# Substitutions in an antibody Fv designed against a Rap1a immunity protein domain

The target is the Rap1a immunity protein domain-containing protein from Tritonibacter mobilis.

Target sequence: MCVAFLFSGTLVSAGSISGNDLLEGCEADNPIGVERGFCLGFIMGAVDGLKWGALRGIQLVKPDEFDSESYNAITDLALQTCPPDGVENGQIVDIVVQYLAANPQARHNSARALIQLALSESFPCF

Starting Fv, numbered sequentially along each chain: VH: QVQLQHSGGGLEQPGGSLRISCAASGFKNNYGAMSWVRQAPGKGLQWVSTIYFFNDDAHYADSVRGRFTVSRDTSKNMVYLQMNSLRVEDTALYYCVKNQHSRNFWGQGTLVTVSS VL: DIQMTQSPATLSVSPGETVTLSCRASQSVNGYLAWYRHKAGQAPMILVSGILSQASGAPARFSGSGYGTEFTLTITSLQSEDFAVYYCLQFKTSLPTFGQGTKVEVK

Structure prediction before any mutation:
Amino acid sequence: MCVAFLFSGTLVSAGSISGNDLLEGCEADNPIGVERGFCLGFIMGAVDGLKWGALRGIQLVKPDEFDSESYNAITDLALQTCPPDGVENGQIVDIVVQYLAANPQARHNSARALIQLALSESFPCF
Amino acid sequence: QVQLQHSGGGLEQPGGSLRISCAASGFKNNYGAMSWVRQAPGKGLQWVSTIYFFNDDAHYADSVRGRFTVSRDTSKNMVYLQMNSLRVEDTALYYCVKNQHSRNFWGQGTLVTVSS
Amino acid sequence: DIQMTQSPATLSVSPGETVTLSCRASQSVNGYLAWYRHKAGQAPMILVSGILSQASGAPARFSGSGYGTEFTLTITSLQSEDFAVYYCLQFKTSLPTFGQGTKVEVK
Repeated sequence: MCVAFLFSGTLVSAGSISGNDLLEGCEADNPIGVERGFCLGFIMGAVDGLKWGALRGIQLVKPDEFDSESYNAITDLALQTCPPDGVENGQIVDIVVQYLAANPQARHNSARALIQLALSESFPCF
Repeated sequence: QVQLQHSGGGLEQPGGSLRISCAASGFKNNYGAMSWVRQAPGKGLQWVSTIYFFNDDAHYADSVRGRFTVSRDTSKNMVYLQMNSLRVEDTALYYCVKNQHSRNFWGQGTLVTVSS
Repeated sequence: DIQMTQSPATLSVSPGETVTLSCRASQSVNGYLAWYRHKAGQAPMILVSGILSQASGAPARFSGSGYGTEFTLTITSLQSEDFAVYYCLQFKTSLPTFGQGTKVEVK
């Protein structure tokens, strides 16, 4: 583990994209699909990464109790985000973009953190 | 801090109609969701409906589907429950509820009485 | 609808005791289960949300366990404010349903 100190000294944070950067990409005037591809791809990739990170954190605490049938319940509850059945990816994108536009005071923060907040606010768990 | 204020309620006859309201403050109402939960006298809690603010997607318990309509007025941060074709079993204290990060925010409730 | 059945219906206990309340679902709700405490004259208070979470602001003496169809709420060292009615709620489906409640009363 002494190699870890080299990574800590040179690592670039995975949260380098801000909410401002994401909103700019999602609202670009260009009708060419590259900016829409970035917007959708980043948001859905971040959602997947948030779910995976939540799952791995829980597996660390409860290594023998996890199964694949529990995946959605575990990630939903850990992220405090419980979407009803039938929510589509385009709807997820629209929610995130609306949240960013409505919260200029927070857009300097990590886009991944703002994505999590936007979804948990829109789809609360009981 | 979220605050929920009820209005409306009262006495109605079976088959009648009534609208109850919930005013919200302390959070943005352009996204999120709110629920109506009721408690009949001497009974437990019963979920009635939920409305998701993003697209006004509404969900109802079977016992009220087709008779009750949940809606909102975005400009006033208001959520409404329109109750038509009332029945005696709809008599209850009606709460509006907002979930936020494993916490619920509940209004004080408004009483609806249906009796002939 | 998923029906939630709580037991016992009433529990008479003294302050300081440890109690366990049960909740059974008519079909699997996975981990989408919450516990609420409801004191007369007050709004209900969420105690546990999901299989891994104590709700924010809930006292540490409340803990939930279970998965699928059978769930328990344990209250250690029962306090005076804990004499109330307790509800479980499933929220796996778009039609959430409460159990009928368990009344915890002073002996």

All structures and effects on binding described here are computed predictions, not measurements.

## 1. Light-chain Y32L, S53R and L89S

Light-chain Y32, in CDR-L1, lies against target A73, D76, L77 and C82 and hydrogen-bonds to D76 and the backbone of N72 and A73. Light-chain L89, in CDR-L3, contacts the target's C-terminal F126, while S53, in CDR-L2, has no consistent partner.

Under this variant, interaction with the target is predicted to be strongly disfavoured relative to the starting design. The complex cannot be modelled reliably. Losing the tyrosine's hydrogen bonds or the leucine's nonpolar surface could contribute, but the substitutions cannot be separated.

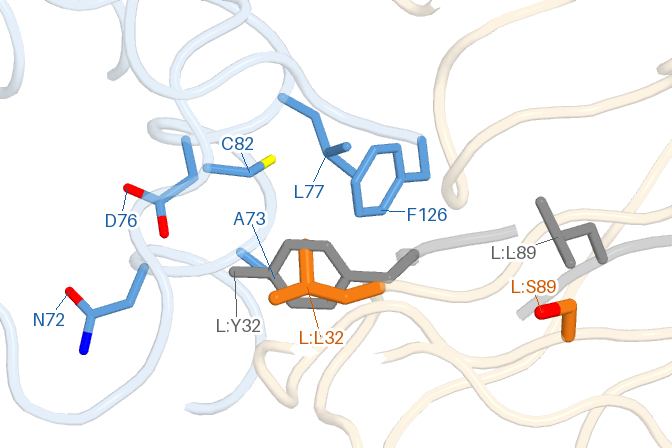
Light-chain Y32L and L89S with target N72, A73, D76, L77, C82 and F126, with old side chains in gray, new ones in orange and target residues in blue. Only one of the repeated predictions is pictured each time, with dashes for its possible hydrogen bonds; the text counts only contacts that most of the models share.

## 2. Heavy-chain Y52F and S102L, light-chain N30G

Heavy-chain Y52, in CDR-H2, rests against target P84 and F123, and heavy-chain S102, in CDR-H3, hydrogen-bonds to target Q80. Light-chain N30, in CDR-L1, only grazes target A73.

The model indicates that these substitutions weaken the interface, and it finds no dependable binding geometry. Each removes a polar group, and leucine cannot reproduce the serine's hydrogen bond, but the cause is unresolved.

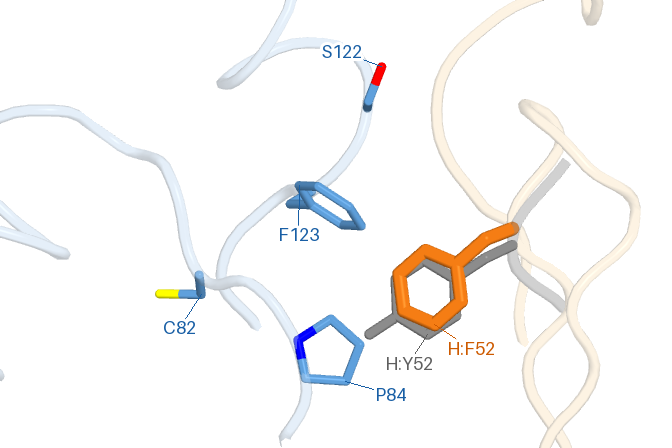
Heavy-chain Y52F with target C82, P84, S122 and F123.

## 3. Heavy-chain N55D

Heavy-chain N55, in CDR-H2, makes marginal contact with target Q91.

With N55D, the Fv is expected to bind much less readily, and its placement becomes uncertain. Aspartate preserves the shape but exchanges a hydrogen-bond donor for a negative charge. That charge may be unwelcome near target D94, which the adjacent heavy-chain F54 contacts.

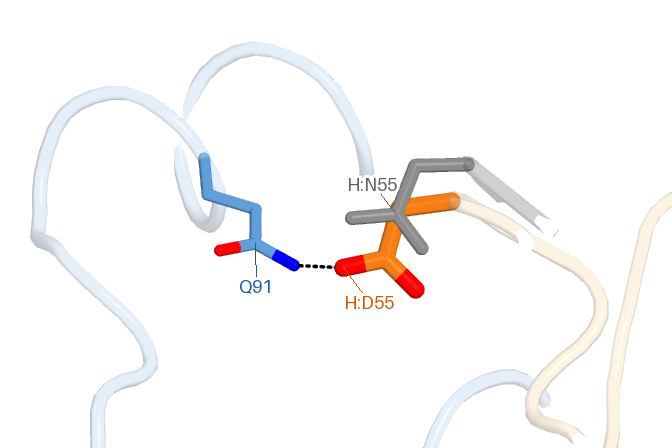
Heavy-chain N55D with target Q91.

## 4. Light-chain N30F

Light-chain N30 offers a small polar side chain that just reaches target A73.

Carrying N30F, the modelled complex appears more stable than the starting design, and this variant becomes the current lead. The phenylalanine lies across target E69, S70 and A73, although heavy-chain Y31 loses contact with target E121. The ring probably covers helical surface that asparagine leaves exposed, helped by the small side chains of S70 and A73.

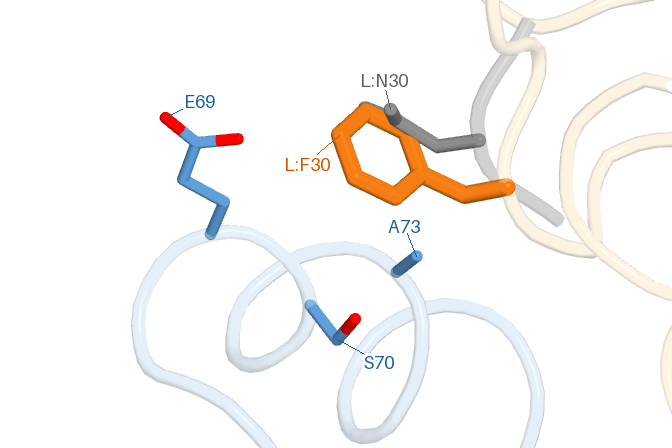
Light-chain N30F with target E69, S70 and A73.

## 5. Heavy-chain N104Q

Heavy-chain N104, in CDR-H3, has no persistent contact with the target.

The predicted effect of N104Q is to strengthen binding, and it is carried forward. The longer glutamine brushes target F126, and heavy-chain Y31 regains target E121. Meanwhile, light-chain S49 loses its hydrogen bond to the F126 backbone, and light-chain P96 its contact with that residue. These mixed changes do not clearly explain the gain.

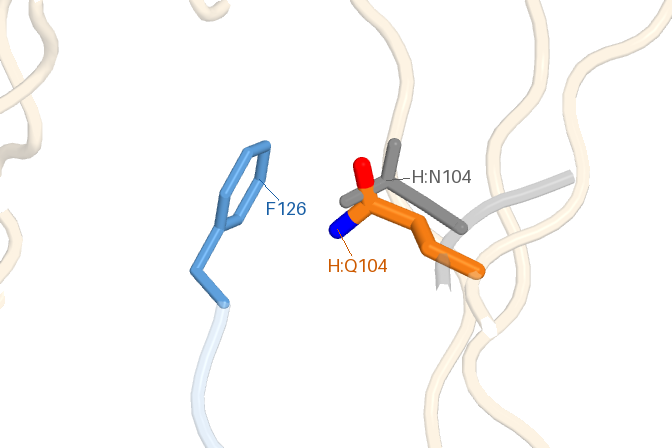
Heavy-chain N104Q with target F126.

## 6. Heavy-chain G32A, A33L and S102E

In CDR-H1, heavy-chain G32 forms a backbone-to-backbone hydrogen bond with target E121, and A33 sits against target P124. Heavy-chain S102 now touches target Q80 only lightly.

This variant is predicted to bind less tightly than the current lead. Heavy-chain A32 keeps the backbone bond, L33 reaches both P124 and F126, and E102 lies against Q80. Light-chain S49 and P96 also recover F126, but heavy-chain Y31 loses its contact with target Y99 and its bonds to the Q98 and Y99 backbone. Added bulk may shift CDR-H1, although no substitution is isolated.

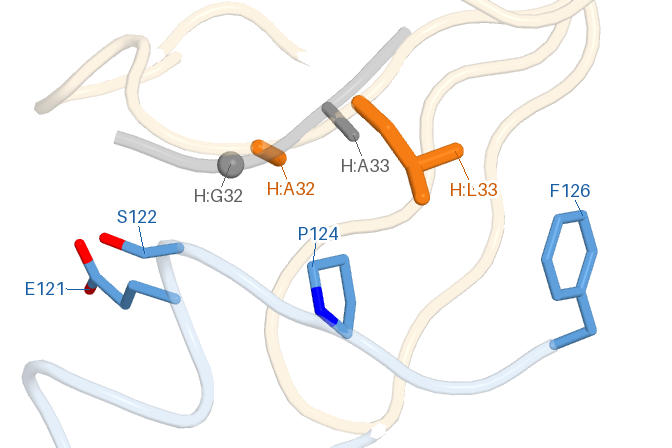
Heavy-chain G32A and A33L with target E121, S122, P124 and F126.

## 7. Heavy-chain Y52Q

The ring of heavy-chain Y52 meets target P84 and F123.

Under Y52Q, predicted interaction with the target is strongly disfavoured, and no trustworthy complex emerges. A flexible amide is probably a poor replacement for a flat ring against proline and phenylalanine. Whether a ring alone suffices is unknown, since Y52F appears only within an unfavourable combination.

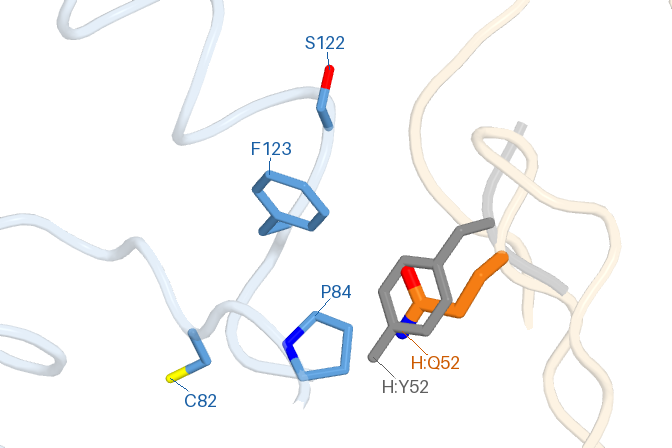
Heavy-chain Y52Q with target C82, P84, S122 and F123.

## 8. Heavy-chain Y31V

Heavy-chain Y31, in CDR-H1, contacts target Q98, Y99 and E121 and hydrogen-bonds to the backbone of Q98 and Y99.

According to the model, Y31V leaves the interface about as strong as before, and the current lead is kept. Valine retains only the E121 contact, while heavy-chain K28 gains a salt bridge to that glutamate. Either the ion pair compensates or the tyrosine's extra contacts contribute little.

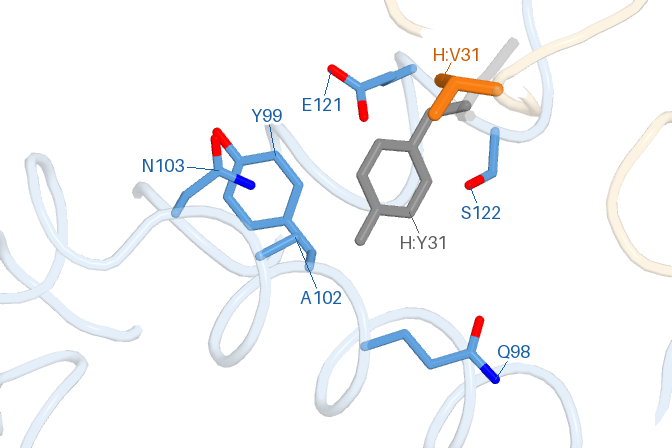
Heavy-chain Y31V with target Q98, Y99, A102, N103, E121 and S122.

## 9. Heavy-chain G32L

Heavy-chain G32 engages target E121 through its backbone hydrogen bond.

With G32L, the Fv is expected to bind less readily. The bond disappears, leaving leucine in glancing contact with E121. Heavy-chain Y31 also loses E121 and its bond to the target Y99 backbone. Since alanine preserves the backbone bond in variant 6, the larger leucine probably prevents the close approach it requires.

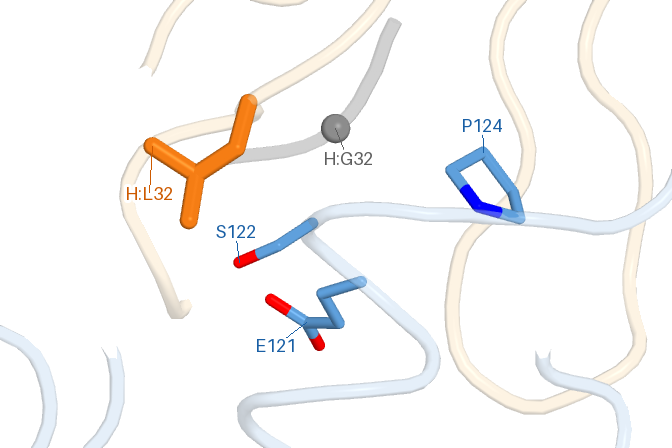
Heavy-chain G32L with target E121, S122 and P124.

## 10. Heavy-chain N99G, light-chain S53T and S94R

Heavy-chain N99, in CDR-H3, contacts target P124 and hydrogen-bonds to the C125 backbone. Neither light-chain S53 nor S94, in CDR-L3, engages the target consistently.

Carrying these substitutions, the complex is predicted to be far less stable than the current lead, with no well-defined arrangement. Removing the asparagine's amide is a plausible cause, but the light-chain substitutions may contribute.

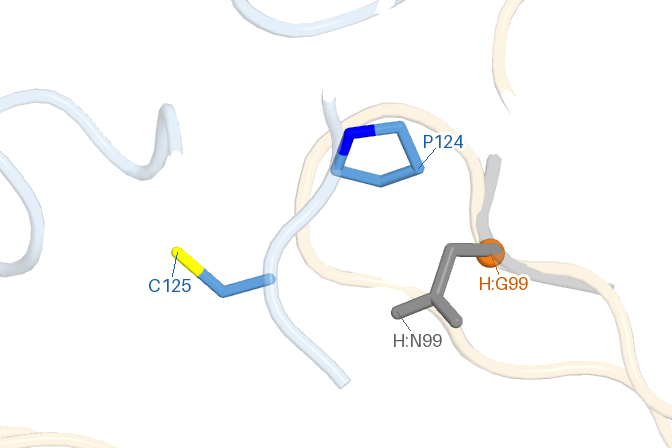
Heavy-chain N99G, laid onto the earlier design's pose, with target P124 and C125.

## 11. Heavy-chain Y31F, light-chain Y32V and P96L

Heavy-chain Y31 and light-chain Y32 both combine ring contacts with hydrogen bonds, the former around target Q98, Y99 and E121 and the latter around target A73, D76, L77 and C82. Light-chain P96, in CDR-L3, currently has no lasting target contact.

Together, the substitutions strengthen predicted binding, and all are carried forward. Heavy-chain F31 keeps the ring contacts without the hydrogen bonds, light-chain V32 touches only A73, and light-chain L96 reaches target F126. Heavy-chain V37 and V97 also gain F126 as heavy-chain W47 and light-chain F91 release it, and heavy-chain H59 gains target P84. F126 may sit better in this aliphatic pocket between the chains, although no single substitution can be credited.

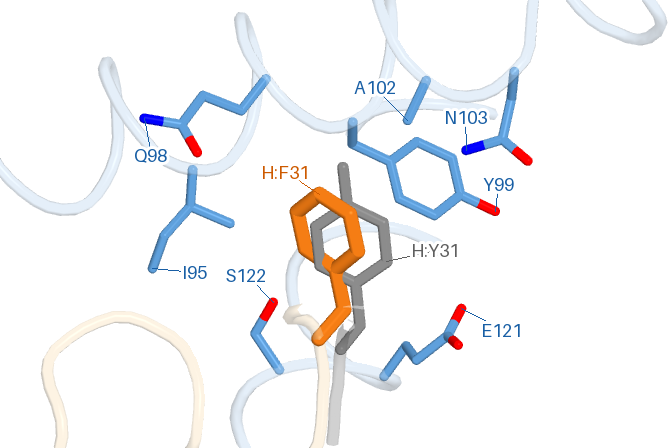
Heavy-chain Y31F with target I95, Q98, Y99, A102, N103, E121 and S122.

## 12. Heavy-chain F31Q, light-chain F91I and L96F

Heavy-chain F31 covers target Q98, Y99 and E121. In CDR-L3, light-chain F91 contacts target L77, C82 and C125, and L96 contacts target F126.

This variant is predicted to bind far less tightly than the current lead. Heavy-chain Q31 only skims target Q98, E121 and S122. Light-chain I91 and F96 both meet F126, so position 91 gives up its former partners, although light-chain V32 gains L77. Given the earlier tolerance of heavy-chain Y31V, disruption around CDR-L3 is a plausible but unproven explanation.

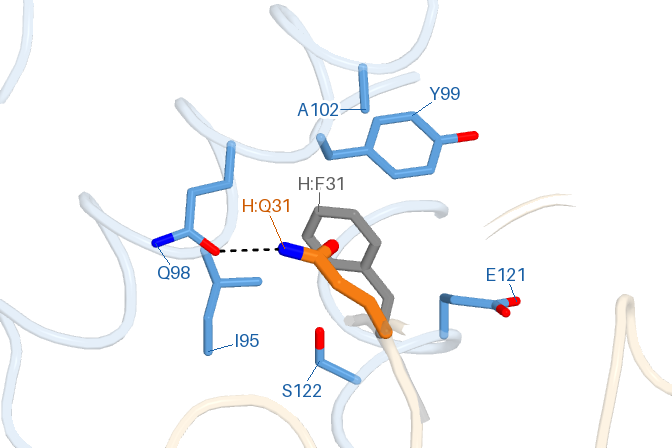
Heavy-chain F31Q with target I95, Q98, Y99, A102, E121 and S122.

## 13. Heavy-chain S35P

Heavy-chain S35, at the end of CDR-H1, borders target F126.

Under S35P, interaction is predicted to be strongly disfavoured. Proline still touches F126, as does light-chain Y36 now, and light-chain V32 and K92 gain target L77 and E69, respectively. However, heavy-chain V97 loses F126, and light-chain Y67 loses its hydrogen bond to the target E65 backbone. Proline lacks a backbone NH and may distort the strand lining the pocket.

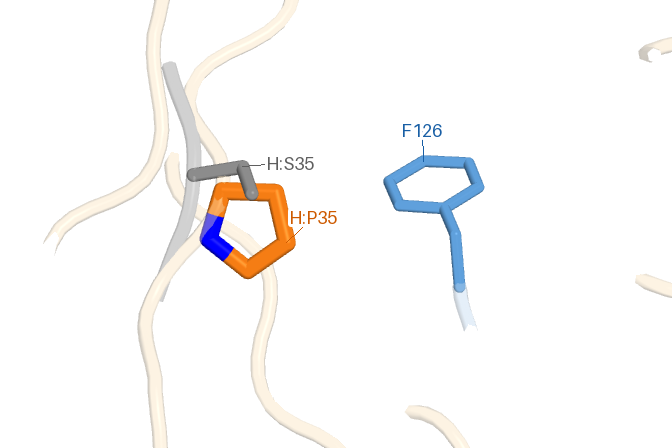
Heavy-chain S35P with target F126.

## 14. Heavy-chain F54H and H59D, light-chain F91S

In CDR-H2, heavy-chain F54 lies along target D94, I95 and Q98, and H59 meets target P84. Light-chain F91 covers target L77, C82 and C125.

The model suggests that this combination greatly weakens the interface, and it cannot place the Fv with confidence. Each substitution makes a contacting side chain more polar, which probably suits these largely nonpolar contacts poorly. Their individual costs are unknown.

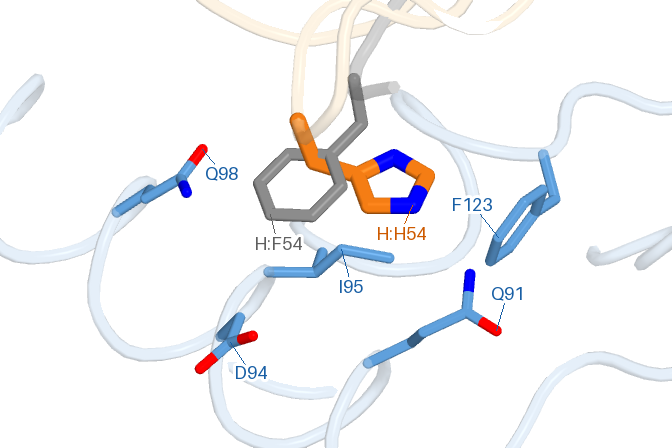
Heavy-chain F54H with target Q91, D94, I95, Q98 and F123.

## 15. Heavy-chain N99L

Heavy-chain N99 hydrogen-bonds to the backbone of target C125.

With N99L, the Fv is expected to bind less readily. Leucine contacts target P124 and F126 but cannot form that bond. Heavy-chain V37 and V97 lose F126, while light-chain S49 and F91 regain it and light-chain V32 gains target L77. Consistent with the N99G-containing variant, the amide probably helps position the target's C-terminus.

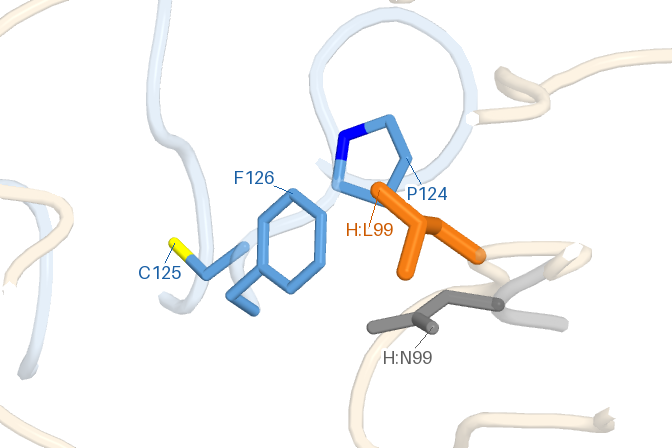
Heavy-chain N99L with target P124, C125 and F126.

## 16. Heavy-chain Q100D

Heavy-chain Q100, in CDR-H3, makes only slight contact with target E121.

Carrying Q100D, the modelled complex appears about as stable as the current lead, which is retained. The shorter aspartate has no regular target partner and probably stays far enough from E121 for its charge to matter little.

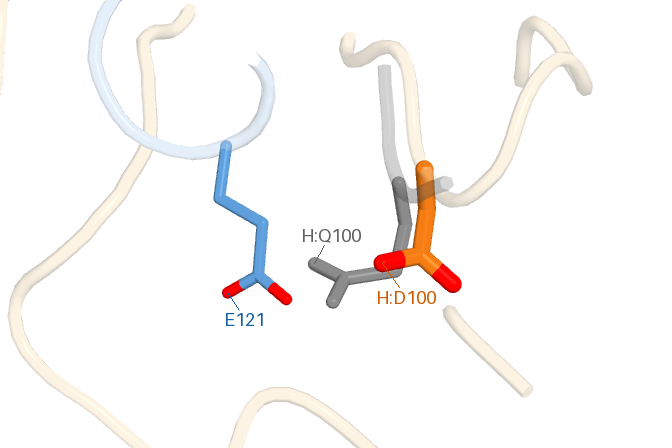
Heavy-chain Q100D with target E121.

## 17. Light-chain V32F

Light-chain V32 contacts only target A73.

The computed effect of V32F is to weaken binding. Phenylalanine reaches target A73, D76, L77 and C82, as the original tyrosine does, but without its hydrogen bonds. Light-chain Y67 also loses its bond to the target E65 backbone. The ring may cover D76 without offering a polar partner or shift the light chain, so broader contact need not help.

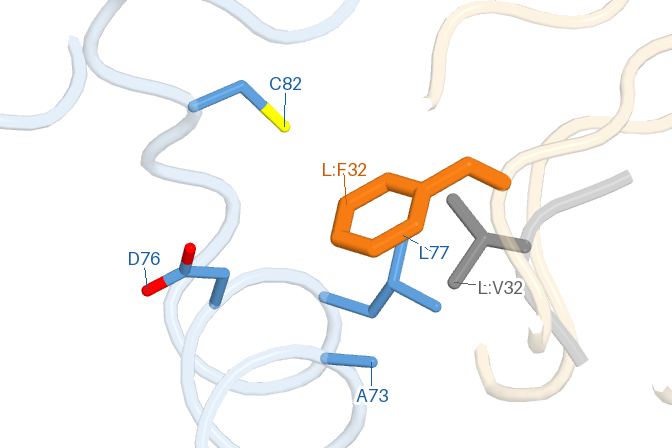
Light-chain V32F with target A73, D76, L77 and C82.

## Final design and interface preferences

Variant 11 is the best design overall. It carries heavy-chain Y31F and N104Q with light-chain N30F, Y32V and P96L. It is predicted to bind far better than the starting Fv, with a confidently modelled interface.

Final sequence: VH: QVQLQHSGGGLEQPGGSLRISCAASGFKNNFGAMSWVRQAPGKGLQWVSTIYFFNDDAHYADSVRGRFTVSRDTSKNMVYLQMNSLRVEDTALYYCVKNQHSRQFWGQGTLVTVSS VL: DIQMTQSPATLSVSPGETVTLSCRASQSVFGVLAWYRHKAGQAPMILVSGILSQASGAPARFSGSGYGTEFTLTITSLQSEDFAVYYCLQFKTSLLTFGQGTKVEVK

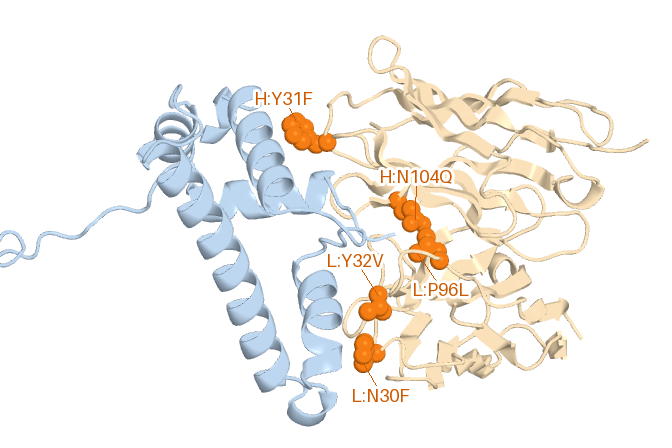
The final complex, with the target in pale blue, the Fv in pale orange and side chains that differ from the start as orange spheres.

The predictions favour enclosing target F126 in a mostly aliphatic pocket formed by heavy-chain S35, V37 and V97 and light-chain L89 and L96. The preceding target segment calls for close polar pairing: heavy-chain G32 against the E121 backbone and the amide of heavy-chain N99 against the C125 backbone, with the small heavy-chain A33 beside P124.

Around this centre, the predictions favour aromatic side chains. Light-chain F30 covers target E69, S70 and A73, and heavy-chain Y52 meets target P84 and F123. Heavy-chain F54 against target I95 and light-chain F91 against target L77, C82 and C125 also appear worth keeping, although both are altered only in combinations. At light-chain 32, valine is preferred to phenylalanine, while heavy-chain 31 tolerates valine and heavy-chain 100 tolerates aspartate.

The predictions argue against bulk at heavy-chain 32, proline at 35, glutamine at 52, aspartate at 55 and loss of the amide at 99. Additional contacts appear to offer little when they come at the expense of hydrogen bonds to the target backbone.